Reading the interface of a minibinder against a DUF2442 protein

The target was a DUF2442 domain-containing protein from Bacteroidota, and the sequence used may be just one domain of it. The binder was an 89-residue minibinder.

Target: MKNIIPYLKSATALPGYNLLVEFEDGIKGMIDLSAWKGKGVFQYWNDENNFKHFTITSDKKIEWNEDIDMDPDAFYLKLIGKTFEEYAGNKQLLRYSD

Starting binder: MYRVTVEDSDGNVEVFEVSGRRAVLDLPSGYRLELVVDEDDPNKIIVYAYDENDRYLDSSSARVKPGKRGTAQLELPKGILLYVRIENL

The site on the target combined helix residues such as Trp36, Ala74 and Phe84 with an acidic stretch holding Asp69, Met70 and Asp71. The binder met it mostly with its strands. Every structure and binding verdict here came from a computer prediction, with nothing measured at the bench. Each mutant was compared with the parent, meaning the best design up to that point.

Mutant 1. Lys44Phe + Lys78Asp was predicted to be harmless. Binder Lys44, on strand 5, had formed a salt bridge with target Asp73, whereas the phenylalanine lay against target Met1, Asp73 and Phe84. New packing may have made up for the lost charge pair. Loop position 78 had no lasting contact either way. The starting design remained the parent.

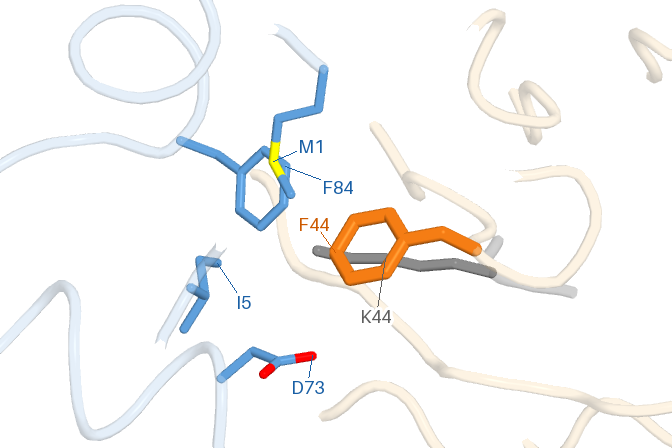
Lys44Phe beside target Met1, Ile5, Asp73 and Phe84, with the old side chain gray, the new one orange and target residues blue, as in all close-ups. These views use one predicted model apiece and draw its polar contacts as dashes; a bond that most other predictions lack is treated as absent in the text.

Mutant 2. With Ile46Leu, the modelled interaction stayed about the same. Both side chains reached from strand 5 to target Phe84. They are equal in size and similarly hydrophobic, so the ring apparently accepted either shape. The change was not kept.

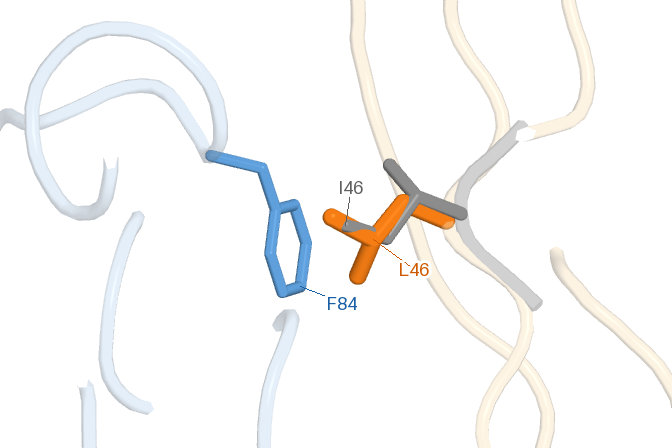
Ile46Leu next to target Phe84.

Mutant 3. Ile46Thr + Arg63Glu was expected to be a weaker binder and was dropped. Binder Arg63, on strand 6, had rested against target Tyr7 and formed salt bridges with Asp71 and Asp73. Glutamate lost all of that, only grazing target Lys61, and the binder shifted. Placing a negative charge near those aspartates was the likely problem, but the smaller, more polar Thr46, which still met target Phe84, could have contributed.

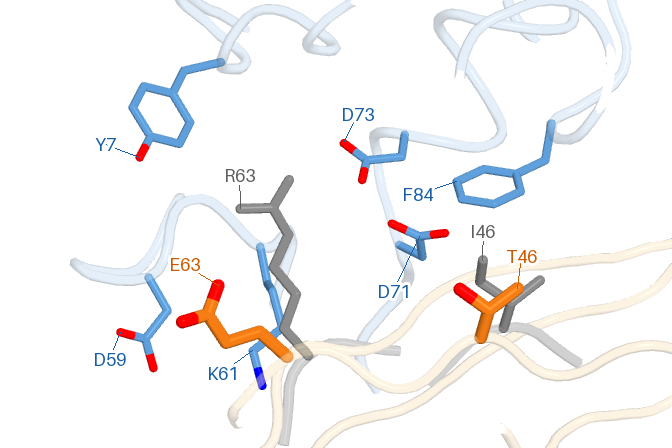
Arg63Glu and Ile46Thr with target Tyr7, Asp59, Lys61, Asp71, Asp73 and Phe84.

Mutant 4. Lys65Pro left the predicted binding essentially unchanged. Neither residue made a consistent target contact from this binder loop, which seemed to tolerate proline's restricted backbone. The parent stayed as it was.

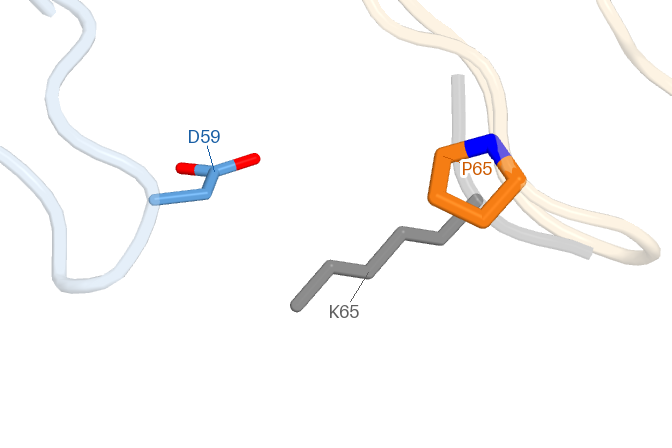
Lys65Pro near target Asp59.

Mutant 5. Gln73Met + Leu74Ile was predicted to be neutral and was not kept. On strand 7, binder Gln73 had lain against target Trp36 and Met70 and hydrogen-bonded to the backbone of Asp71. Methionine preserved the packing without that bond, while binder Glu75 lost its hold on Trp36. Position 74 only brushed Trp36 before and after. The glutamine's hydrogen bond therefore looked dispensable.

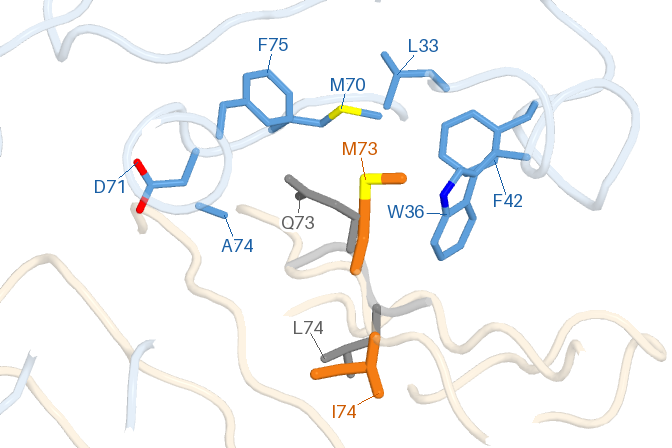
Gln73Met and Leu74Ile among target residues including Trp36, Met70 and Asp71.

Mutant 6. The modelled interaction was no stronger or weaker with Glu39Leu + Ser61Ala. Alanine on strand 6 gave up the serine's hydrogen bond to target Asp71 but stayed against Phe84. Binder loop position 39 went from a faint contact with target Lys91 to nothing steady. An exposed hydroxyl can bond to water instead, which may be why its loss mattered little. Neither change was carried forward.

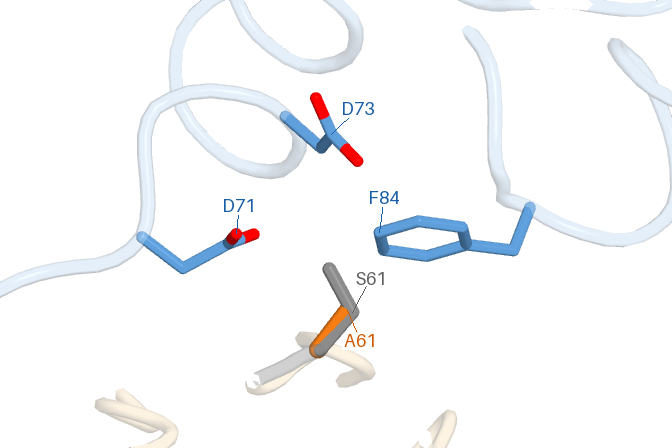
Ser61Ala with target Asp71, Asp73 and Phe84.

Mutant 7. Gln73Asp + Leu82Phe was expected to bind about as well as the parent, which stayed in place. The binder's new aspartate still touched target Trp36 and Met70, but the bond to the Asp71 backbone disappeared, as did binder Glu75's contacts with Trp36. Position 82, on strand 8, remained at the fringe of Trp36. The contacts did not explain why a charge was tolerated on this hydrophobic patch.

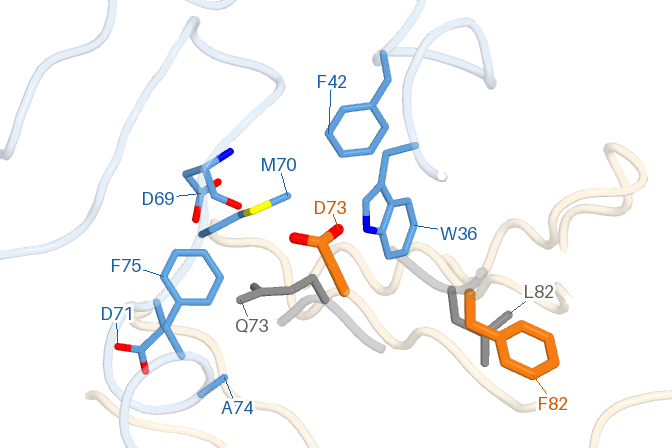
Gln73Asp and Leu82Phe with target residues including Trp36, Met70 and Asp71.

Mutant 8. Glu7Val + Glu75Asn was predicted to be harmless, without being helpful, and was set aside. Binder Glu75, on strand 7, had leaned on target Trp36 and hydrogen-bonded to it, while the shorter asparagine hardly reached it. On strand 1, Val7 lost the glutamate's marginal contact with target Gly40 and Val41. Binder Arg85 gained a salt bridge to target Asp67, possibly offsetting the losses.

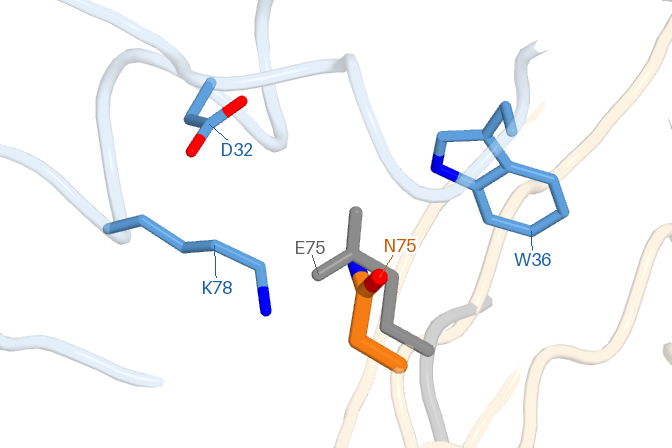
Glu75Asn with target Asp32, Trp36 and Lys78.

Mutant 9. Leu81Val made no real difference to the modelled interaction. From strand 8, the leucine had covered target Ala35, Trp36 and Lys39. Valine no longer reached Ala35 but held the other two, suggesting that a smaller hydrophobic residue was enough. Leucine was retained.

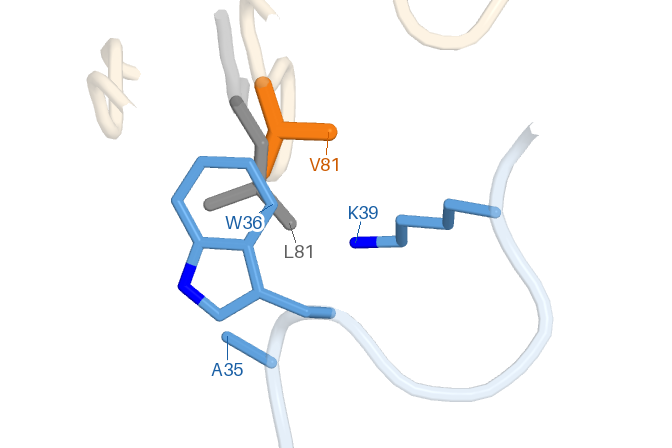
Leu81Val against target Ala35, Trp36 and Lys39.

Mutant 10. The modelled interaction got weaker with Ser60Pro + Thr71Val, so both were discarded. Binder Thr71, on strand 7, had made side-chain and backbone hydrogen bonds with target Asp69. Valine, similar in shape but without a hydroxyl, kept only the packing. Pro60 lost the serine's light contact with target Ala74 and Phe84, and the binder moved. Proline also lacks a backbone NH and may have distorted strand 6, so either change could have been responsible.

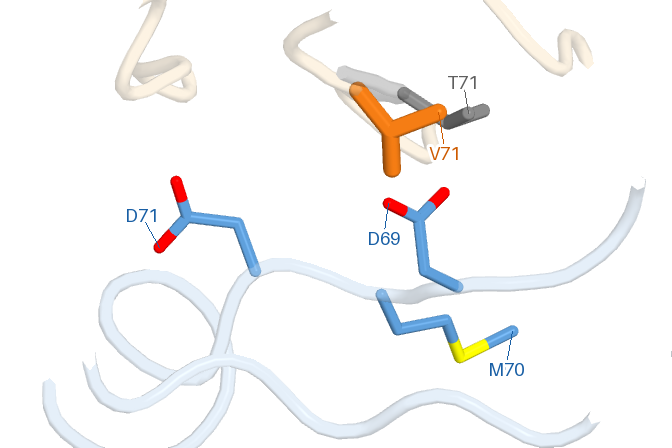
Thr71Val with target Asp69, Met70 and Asp71.

Mutant 11. Ala72Val + Gln73Pro was expected to be a stronger binder and became the new parent. Proline gave up the hydrogen bond to the target Asp71 backbone, stayed against Trp36 and Met70, and added Ala74. Its compact, nonpolar ring plausibly fitted that patch better. Position 72, also on strand 7, had no steady target contact in either form. Farther away, binder Ser59 gained a backbone-to-backbone hydrogen bond with target Phe84, and binder Tyr56 bonded to target Thr83. This pair alone could not separate the two changes.

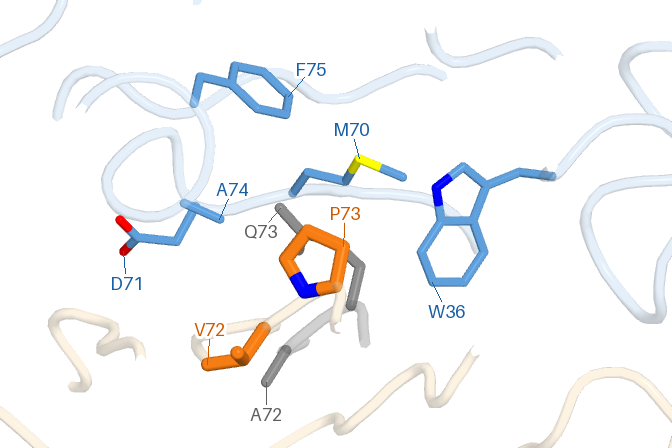
Gln73Pro and Ala72Val with target Trp36, Met70, Asp71, Ala74 and Phe75.

Mutant 12. Pro73Gly was predicted to be very harmful and was rejected. With no side chain, binder Gly73 only skimmed target Trp36 and Ala74 and lost Met70. Binder Tyr83 came away from Met70 too. Glycine probably left the hydrophobic patch uncovered, and it may also have loosened the strand.

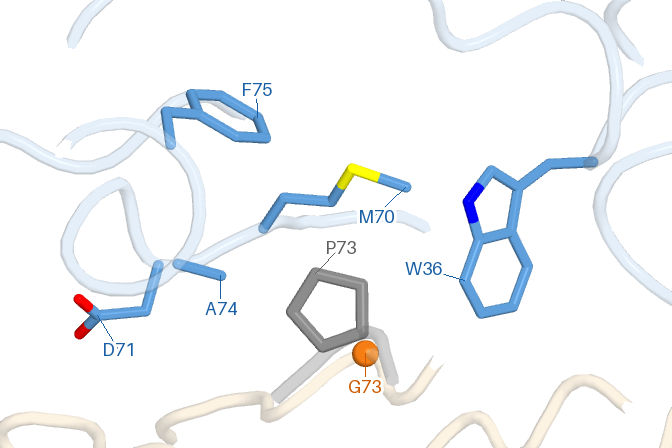
Pro73Gly with target Trp36, Met70, Asp71, Ala74 and Phe75.

Mutant 13. Pro73Gln made the modelled interaction weaker. Glutamine regained its bond to the target Asp71 backbone and touched Trp36 and Met70, but not Ala74. The bonds from binder Ser59 to target Phe84 and from binder Tyr56 to target Thr83 vanished. Because Val72 was still present, this reversion showed that proline contributed to the predicted gain in mutant 11. Proline stayed.

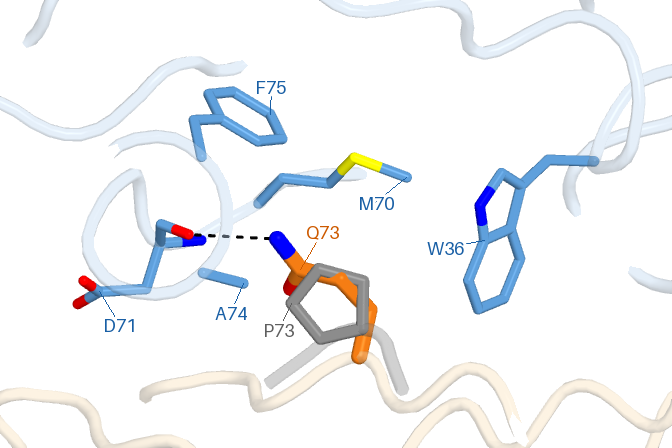
Pro73Gln with target Trp36, Met70, Asp71, Ala74 and Phe75.

Mutant 14. Glu7Met + Pro73Val was expected to bind much like the parent and was not adopted. Val73 held target Trp36 and Met70 but missed Ala74. In this parent, binder Glu7 had hydrogen-bonded to the backbone of target Val41, whereas methionine spread across target Lys39, Gly40, Val41 and Phe42. Valine may have been a fair substitute for proline, or Met7 may have masked a loss.

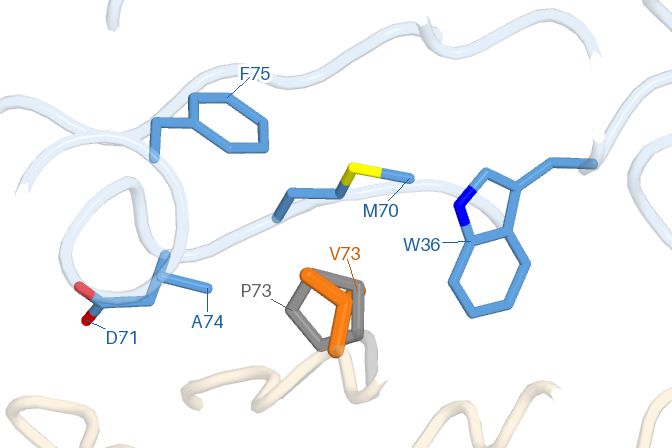
Pro73Val with target Trp36, Met70, Asp71, Ala74 and Phe75.

Mutant 15. Glu7Ala was predicted to be helpful, and this mutant took over as the parent. Alanine lost the bond to the target Val41 backbone and made no regular contact of its own. Elsewhere, binder Tyr48 gained packing and a hydrogen bond with target Glu85, and binder Tyr56 met target Leu93. A small side chain may have let the binder settle better, but the local contacts did not explain the gain. Valine and methionine here had brought no net predicted benefit, though each came with a second change.

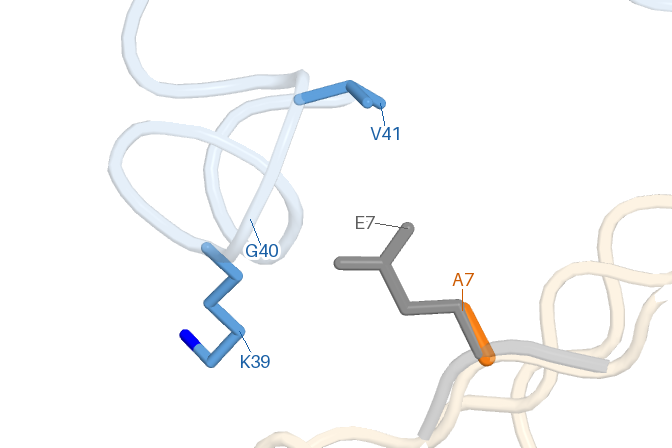
Glu7Ala near target Lys39, Gly40 and Val41.

Mutant 16. With Ile46Trp, the modelled interaction got much weaker, and the change was dropped. Tryptophan touched target Ile5 and Leu77 as well as Phe84, but the binder shifted. Binder Asp38 lost its salt bridge to target Lys2, binder Lys44 left Phe84, and binder Tyr56 lost its bond to target Thr83. Since leucine had been tolerated here, excess bulk was the likely cause. Extra contacts at one residue did not make a better interface.

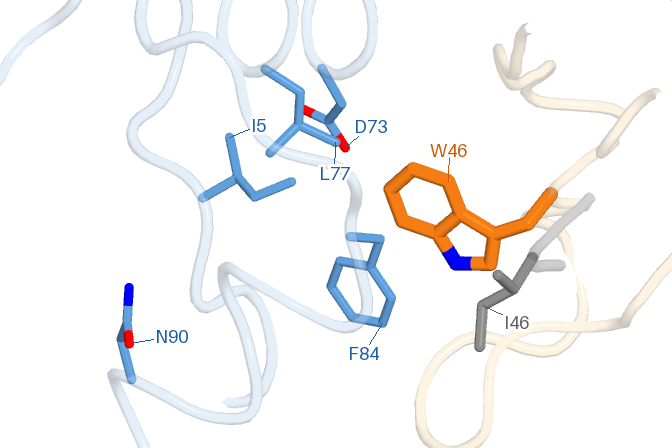
Ile46Trp with target Ile5, Asp73, Leu77, Phe84 and Asn90.

The best design overall was mutant 15, carrying Glu7Ala + Ala72Val + Gln73Pro. It was expected to be a much stronger binder than the starting design, and its interface was predicted with confidence.

Final binder: MYRVTVADSDGNVEVFEVSGRRAVLDLPSGYRLELVVDEDDPNKIIVYAYDENDRYLDSSSARVKPGKRGTVPLELPKGILLYVRIENL

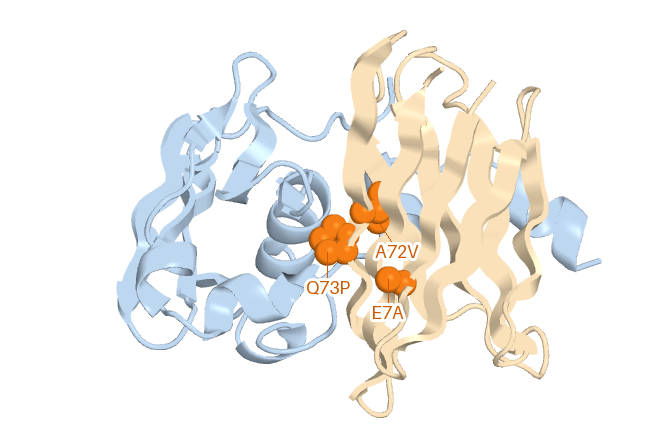
The whole final complex, with the target pale blue, the binder pale orange and side chains that differ from the start as orange spheres.

The predictions favored covering two hydrophobic areas of this target with well-fitted side chains. At target Trp36, Met70 and Ala74, proline at binder position 73 had the best support, with valine a possible alternative. Binder Tyr83 and an aliphatic residue at 81 also covered Trp36. At target Phe84, position 46 suited isoleucine or leucine, while nearby binder Tyr48, Tyr56 and Ser59 held the stretch from target Thr83 to Glu85.

Along the target's acidic stretch, the models favored keeping positive or hydrogen-bonding partners, notably binder Arg63 and Thr71, although each was only changed as part of a pair. Binder Arg69 and Arg85 also formed salt bridges with target Asp69 but were never varied. At binder position 7, alanine was preferred to glutamate. The predictions argued most clearly against glycine at 73 and tryptophan at 46, and less conclusively against an acid at 63 or proline at 60.